The target is a phosphohydrolase from Weaselvirus: MSYLWNYAGTDRHYHTFEHIGQMITDLHKYFPEYAEDQVLKDAIMYHDCIYKADSESGYNEEQSFLAAVEELGISEHSGKYSEIKGLILITHKHENPVTLKQKIMIDLDLAGLASDNYVKNSVAIRKEYHMFSDELWLLGRQAFLNKFINRKIYQTELGCELWETRAKLNLADELVHIERKLFKTKG

The starting nanobody, numbered sequentially along its chain, is: EVQLLESGGGLVQPGGSLRLSCAASGRISDLLAMAWFRQAPGKERELVSEIFRAGGTNYADSVKGRFTISRDNSKNTLYLQMNSLKPEDTAVYYCNAVLADDFSLSSYWGQGTLVTVSS

This is the structural model for those sequences.
């Protein structure tokens, strides 16, 4: 059974076919010169195909890369192997891209931070991480929000123009809510 | 990467005491909490106690007053002092560490240490 069927799993609320479809739609709309780049499309399709919320850092991206290699029959000696590895693994931390395609991959993966669906997406991610207590979730979410508010989020010139300002407003709004929840939960 | 190594399990009579240790190594700068979980045969893994980076602690009701969680930050070692042990405390005890990660949390587990409380 294809690893892509994992996107239909009952524990998937954010990391679903909808997430993948949105990335492909944005690729066509904003980076049309790459819309038919098969390596980039394969990276998008597979980058979250393995997703265990209670796993070690980087596990999901590494396993998703290995799943892509297996299913697509990618030779470990090919340029496609190293390229798709870089494209999938960059979605672990979303930092230090070395190619334009890696920058595009980051921006497509993070476009949702600027979305009107930001709050809906945050709730969906919380559901996937249901095994963690509210206290741990809020602390981890706070750490993530502080990191991204204080850095350049988008790596392409276009991504910055389209999304940077709105993403930072969304992150700041959520940070206020997270801090209020942490105060009330501990009170 | 974070590595967790538990020790201190063993066989003890009811009413006895044991001290579990968990040595943490690797990249722990984003550590949010450490915890002890346990799993008895045929049962689901359950939280026993946890300690947060800031020092706050929680205990399962079944162990309150008998178990004490503590952490030595200079050695990156988590402890569980278990007193007044009962047969129902028999389980494999697992060390857990939770770290902040992008969009998410990451979780690391030790291999476990067996505690048997039997007369």
């Amino acid at each position: 059974m294809s690893y892509l069927w994992n996107y239909a799993g009952t524990d998937r609320h954010y990391h679903t076919f909808e997430h993948i479809g949105q990335m492909i739609t944005d690729l066509h709309k904003y980076f049309p010169e790459y819309a038919e780049d098969q390596v980039l499309k394969d990276a998008i399709m597979y980058h979250d195909c393995i997703y265990k919320a209670d796993s070690e850092s980087g596990y999901n991206e590494e396993q998703s890369f290995l799943a892509a290699v297996e299913e697509l029959g990618i030779s470990e000696h090919s340029g496609k192997y190293s390229e798709i590895k870089g494209l999938i693994l960059i979605t672990h931390k979303h930092e230090n891209p070395v190619t334009l395609k890696q920058k595009i991959m980051i921006d497509l993966d993070l476009a949702g931070l600027a979305s009107d669906n930001y709050v809906k997406n945050s709730v969906a991610i919380r559901k996937e991480y249901h095994m963690f207590s509210d206290e741990l979730w809020l602390l981890g979410r706070q750490a993530f929000l502080n990191k991204f508010i204080n850095r350049k989020i988008y790596q392409t010139e276009l991504g910055c123009e389209l999304w940077e300002t709105r993403a930072k407003l969304n992150l700041a709004d959520e940070l206020v809510h997270i801090e209020r929840k942490l105060f009330k939960t501990k009170g | 990467e974070v590595q967790l190594l538990e020790s201190g399990g063993g066989l003890v009579q009811p009413g006895g005491s044991l001290r579990l240790s968990c040595a943490a190594s690797g990249r722990i700068s984003d550590l949010l909490a450490m915890a002890w979980f346990r799993q008895a045969p045929g049962k689901e893994r359950e939280l026993v106690s946890e300690i947060f980076r800031a020092g706050g602690t929680n205990y399962a009701d079944s162990v309150k007053g008998r178990f004490t969680i503590s952490r030595d930050n200079s050695k990156n070692t988590l402890y569980l002092q278990m007193n007044s042990l009962k047969p129902e405390d028999t389980a494999v005890y697992y060390c857990n560490a939770v770290l902040a990660d992008d969009f998410s949390l990451s979780s690391y587990w030790g291999q476990g240490t067996l505690v048997t409380v039997s007369s």

Every structure and binding outcome here comes from prediction, and nothing has been measured.

The first variant rewrites the nanobody's CDR3: serine 104 to arginine, leucine 105 to tyrosine, serine 106 to lysine and tyrosine 108 to glutamine. On the target, Ser104 touches Tyr129, Leu105 meets Phe132, Leu136 and Trp137, and the other two lie along Glu56 and Ser57. It comes out far behind the start in the prediction. No reliable pose emerges, so no single edit can be blamed.

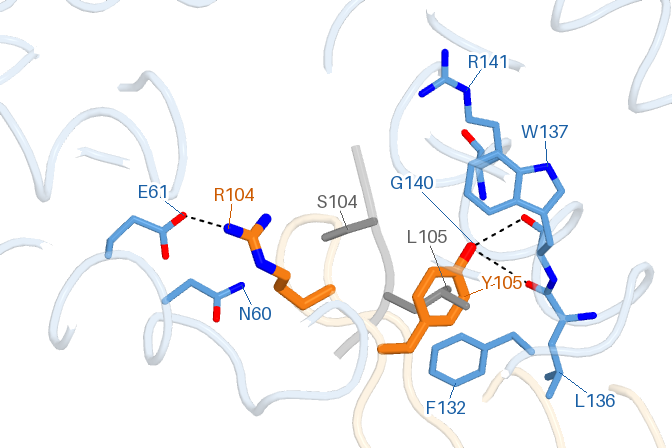
Leucine 105 to tyrosine and serine 104 to arginine near target Glu61, Phe132 and Trp137, with old side chains gray, new ones orange and the target blue. These views use one predicted model apiece and draw its polar contacts as dashes; some don't hold up in repeat predictions, and the text doesn't count them.

Phenylalanine 103 to methionine alters a CDR3 residue nestled among the target's His94, Leu110, Leu113 and Phe144. The modelled interface improves, making this the best design so far. Met103 contacts Leu110, Phe144 and Phe148, while the binder's Asp101 and Asp102 gain hydrogen bonds to target His92 and His94. A flexible chain probably lets the loop settle better than a rigid ring does.

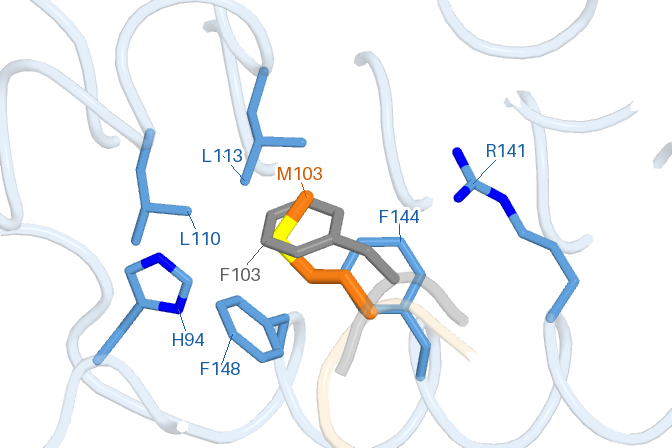
Phenylalanine 103 to methionine among target Leu110, Phe144 and Phe148.

Next come serine 29 to aspartate, aspartate 102 to tyrosine, leucine 105 to methionine and serine 106 to alanine. Ser29, in CDR1, has no steady partner. Asp102 touches target Lys93, His94 and Phe148 but sits near the like-charged Glu95; Leu105 meets Phe132 and Trp137, and Ser106 meets Glu56 and Ser57. The variant is expected to be a stronger binder, and all four edits carry forward. Tyr102 hydrogen-bonds to Glu95 and lies against Lys93 and Lys147, while Met105 also reaches Tyr129 and Gly140. Relieved repulsion and fuller packing may both contribute.

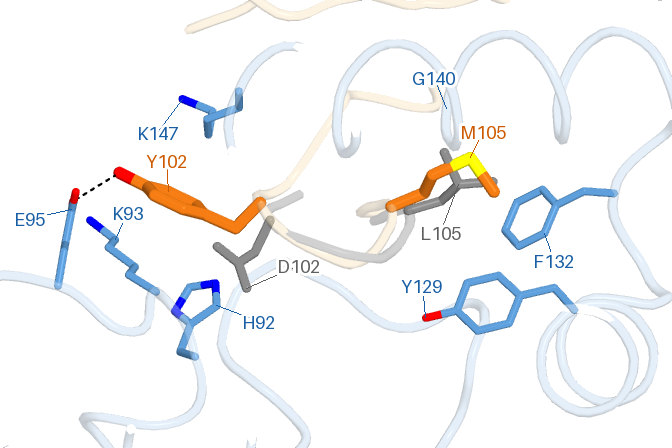
Leucine 105 to methionine and aspartate 102 to tyrosine, with target Glu95, Phe132 and Lys147.

Glutamate 50 to leucine and phenylalanine 52 to leucine, in CDR2, accompany serine 104 to phenylalanine and tyrosine 108 to isoleucine. Glu50 hydrogen-bonds to target Ser133, Phe52 covers Glu135, Leu136 and Leu139, Ser104 touches Tyr129, and Tyr108 bonds to the Ser57 backbone. The set is predicted to destabilize the complex severely. The binder cannot be placed with confidence, perhaps because greasy side chains replace hydrogen-bonding ones.

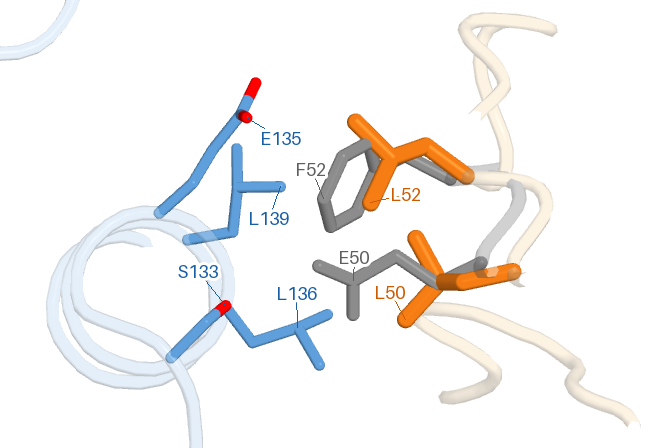
Phenylalanine 52 to leucine and glutamate 50 to leucine beside target Ser133 and Leu136.

Another variant combines glutamate 50 to asparagine, phenylalanine 52 to leucine, tyrosine 102 to aspartate and serine 107 to phenylalanine. Besides the same CDR2 contacts, this involves Tyr102's bond to target Glu95 and Ser107's hold on Asp54 and Ser55. The modelled interface deteriorates sharply, leaving no dependable pose. Renewed repulsion from Glu95 may contribute, although earlier designs tolerate Asp102.

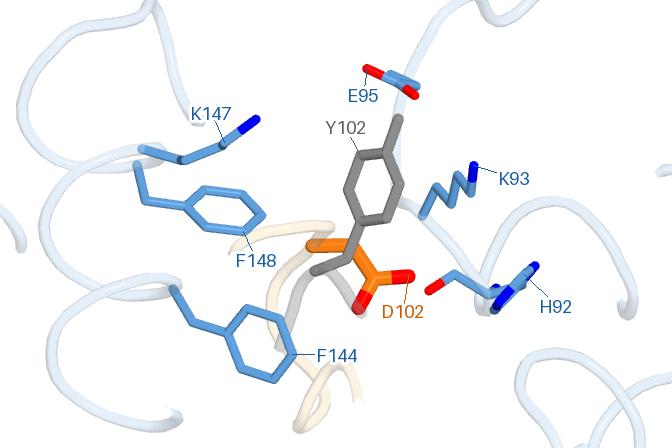
Tyrosine 102 to aspartate near target Lys93, Glu95 and Lys147.

Methionine 105 to leucine is paired with tyrosine 108 to phenylalanine. Met105 spans target Tyr129, Phe132, Trp137 and Gly140; Tyr108 rests on Glu56 and bonds to Ser57. The pair is predicted to weaken binding greatly, and the pose becomes uncertain. Since Leu105 is accommodated in the start, suspicion falls on the missing tyrosine hydroxyl, though neither edit is isolated.

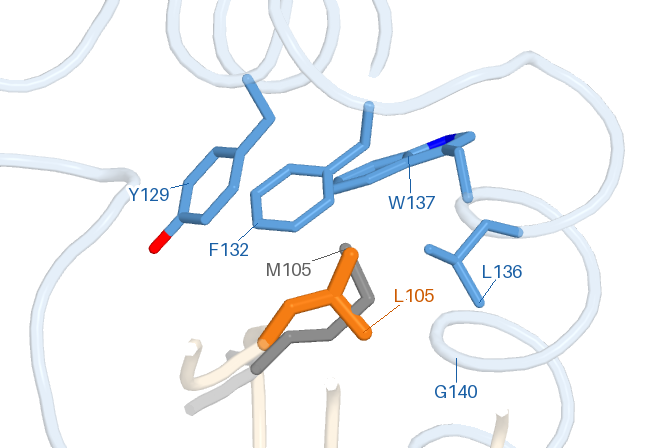
Methionine 105 to leucine among target Tyr129, Phe132 and Trp137.

Alanine 54 to glycine changes a CDR2 residue with no lasting contact, and serine 104 to arginine changes the neighbour of target Tyr129. This variant comes out ahead in the prediction and becomes the best design so far. Arg104 reaches target Tyr51 and Asn60 and forms a salt bridge with Glu61, while Met105 adds Leu136. The charge pair is the likeliest reason, although Gly54, still without a partner, could affect its loop's shape.

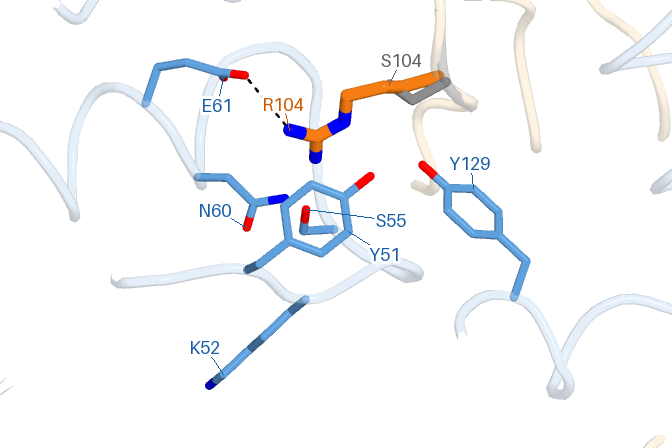
Serine 104 to arginine with target Tyr51, Asn60 and Glu61.

Leucine 32 to serine, in CDR1, joins glutamate 50 to leucine, methionine 103 to leucine and serine 107 to valine. Leu32 leans on target Leu136 and Leu139, Glu50 bonds to Ser133, Met103 fills the Leu110 and Phe144 pocket, and Ser107 bonds to Asp54. A much weaker binder is expected. With packing and polar contacts altered together and no trustworthy pose, the causes cannot be separated.

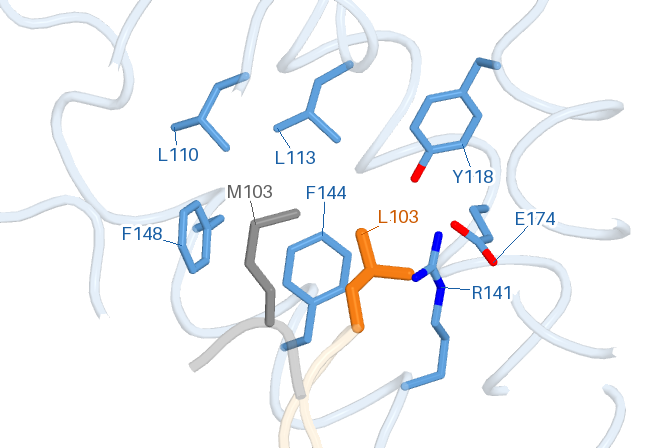
Methionine 103 to leucine, laid onto the earlier design's pose, near target Leu110, Phe144 and Phe148.

Tyrosine 102 to tryptophan enlarges the ring that touches target Lys93, Lys147 and Phe148 and bonds to Glu95. The modelled interface deteriorates markedly. Trp102 bonds to His94 and the Lys93 backbone and reaches Arg151, but gives up Glu95 and Lys147, and Met103 leaves His94. The bulkier ring seems to fit this spot less well despite its new bonds.

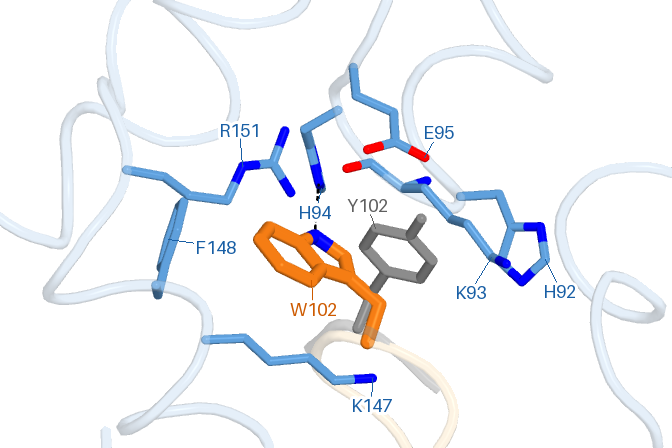
Tyrosine 102 to tryptophan with target Lys93, Glu95 and Arg151.

Tyrosine 102 to phenylalanine removes the hydroxyl facing target Glu95, while serine 107 to tyrosine replaces a small residue bonded to Asp54 and the Ser55 and Glu56 backbone. Together they fall far behind in the prediction. Phe102 keeps only Lys93 and Lys147. Tyr107 reaches Phe132 but retains only the Ser55 bond, so lost hydrogen bonds at either position could be responsible.

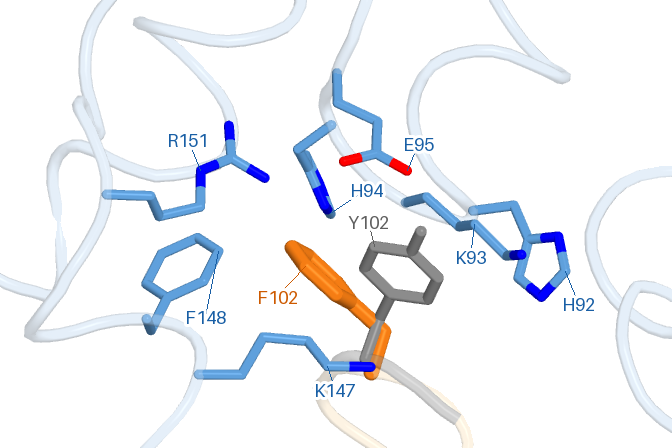
Tyrosine 102 to phenylalanine beside target Lys93, Glu95 and Lys147.

The next edits are leucine 32 to methionine, phenylalanine 52 to isoleucine, arginine 53 to threonine and serine 107 to threonine. Leu32 and Phe52 share target Leu136 and Leu139, Arg53 grazes Gln142, and Ser107 holds the Asp54 loop. They are predicted to weaken binding. Met32 adds Gly140, but Ile52 keeps only Glu135, Thr53 has no steady partner, and Thr107 loses the bonds to Asp54 and Glu56. That polar loop may be intolerant of even an extra methyl.

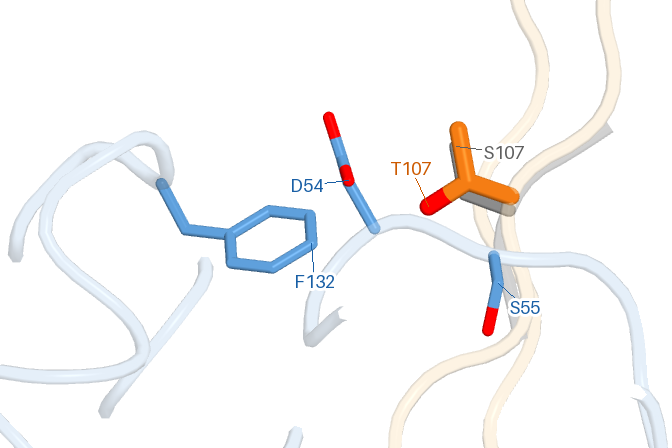
Serine 107 to threonine beside target Asp54 and Ser55.

Leucine 32 to proline alters only the CDR1 contact with target Leu136 and Leu139. It is predicted to destabilize the complex considerably. Pro32 retains Leu139, but the pose shifts: the binder's Ala33 and Phe52 leave Leu136, and its Glu50 approaches the like-charged Glu135. Proline's short reach and constrained backbone probably unseat this hydrophobic cluster.

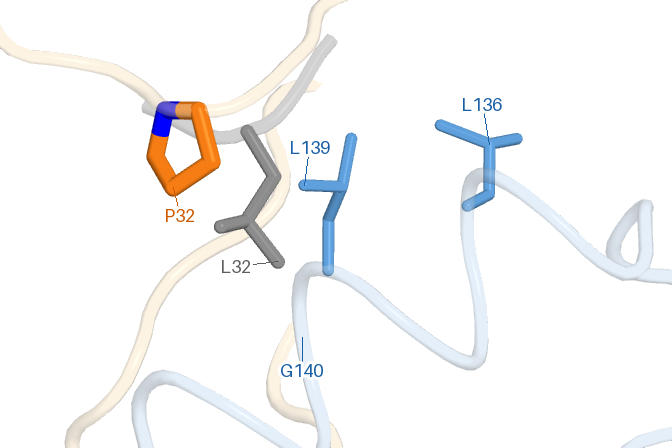
Leucine 32 to proline near target Leu136 and Leu139.

Leucine 32 to valine comes with arginine 53 to histidine, aspartate 101 to histidine and tyrosine 108 to lysine. The old residues contact, respectively, the target's Leu136 and Leu139, Gln142 faintly, Ser57 and His92, and Glu56 and Ser57. The variant is expected to bind far more weakly. Lys108 gains a salt bridge with Glu56, but Val32 misses Leu136, and the hydrogen bonds from positions 50, 101, 102 and 108 disappear, which plausibly outweighs the gain.

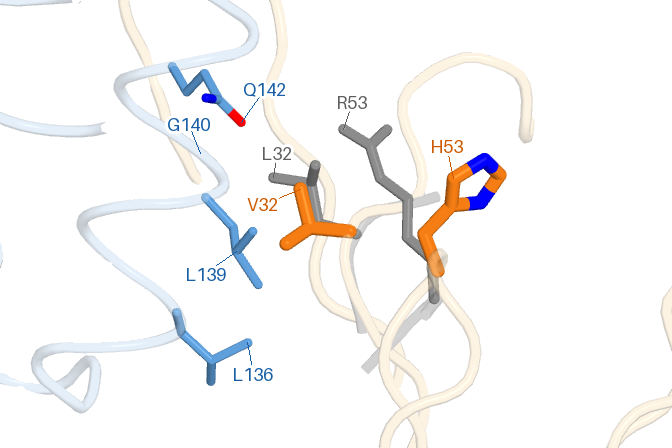
Leucine 32 to valine and arginine 53 to histidine, with target Leu136, Leu139 and Gln142.

Leucine 32 to tryptophan, again at the target's leucine pair, is combined with alanine 106 to glycine, beside target Ser57. The prediction puts this far behind, without a credible pose. The indole may crowd the target helix, or glycine may loosen CDR3.

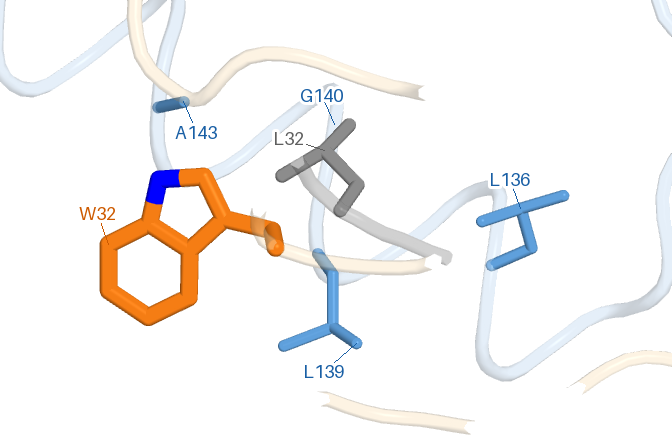
Leucine 32 to tryptophan near target Leu136, Leu139 and Ala143.

Tyrosine 108 to histidine shortens the residue that lies on target Glu56 and bonds to the Ser57 backbone. Predicted binding weakens greatly. His108 still touches Glu56 but makes no bond to Ser57, suggesting that the tyrosine's reach and hydroxyl matter.

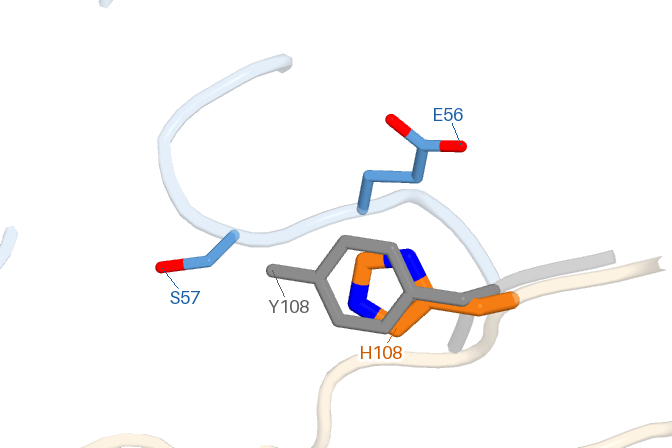
Tyrosine 108 to histidine beside target Glu56 and Ser57.

Phenylalanine 52 to glutamine makes a polar residue of the ring covering target Glu135, Leu136 and Leu139. The modelled interface is about as good as before, and the edit is not kept. Gln52 touches only Leu139, while the binder's Glu50 picks up Leu136, perhaps compensating. The ring appears dispensable.

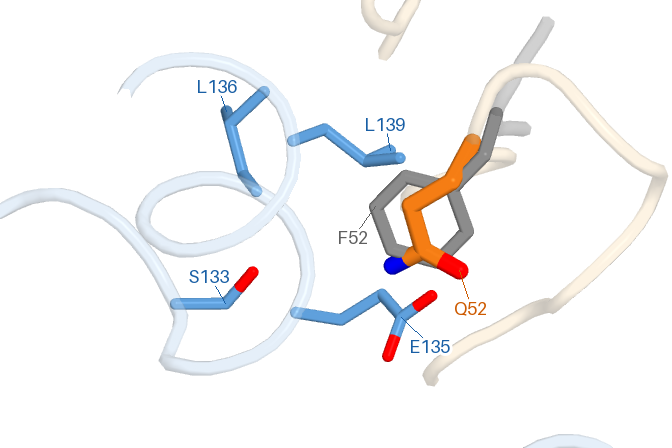
Phenylalanine 52 to glutamine with target Glu135, Leu136 and Leu139.

The best design overall carries Asp29, Gly54, Tyr102, Met103, Arg104, Met105 and Ala106, and comes out far ahead of the start, with a confidently predicted interface: EVQLLESGGGLVQPGGSLRLSCAASGRIDDLLAMAWFRQAPGKERELVSEIFRGGGTNYADSVKGRFTISRDNSKNTLYLQMNSLKPEDTAVYYCNAVLADYMRMASYWGQGTLVTVSS

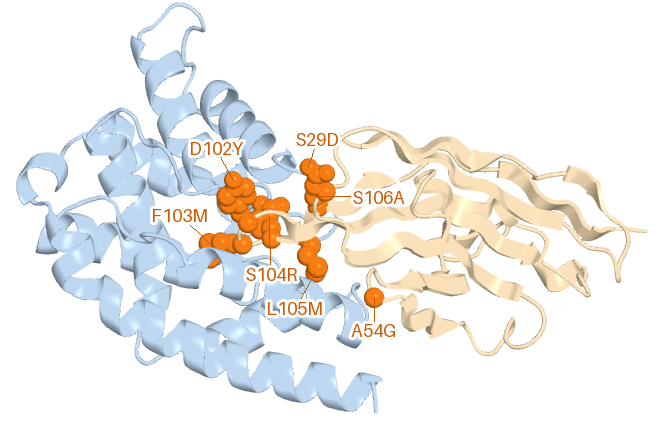
The final complex, with the target pale blue, the binder pale orange and side chains that differ from the start as orange spheres.

The predictions favor a binder whose CDR3 carries the interface. Flexible, hydrophobic methionine suits position 103, against target Leu110, Phe144 and Phe148, and probably 105, against Phe132 and Trp137. Around these, the favored design has tyrosine at 102 for Glu95, arginine at 104 for Glu61, aspartate at 101 for Ser57 and His92, a small serine at 107 for Asp54, and tyrosine at 108 for the Ser57 backbone. Outside CDR3, leucine at 32 covers target Leu136 and Leu139, and glutamate at 50 bonds to Ser133, while 52 can accept glutamine.

The clearest things to avoid are proline at 32, tryptophan at 102 and histidine at 108, each costly on its own in the prediction. Larger residues at 107, and other replacements at 32, 50 and 108, also look unfavorable, though that evidence comes only from combined edits.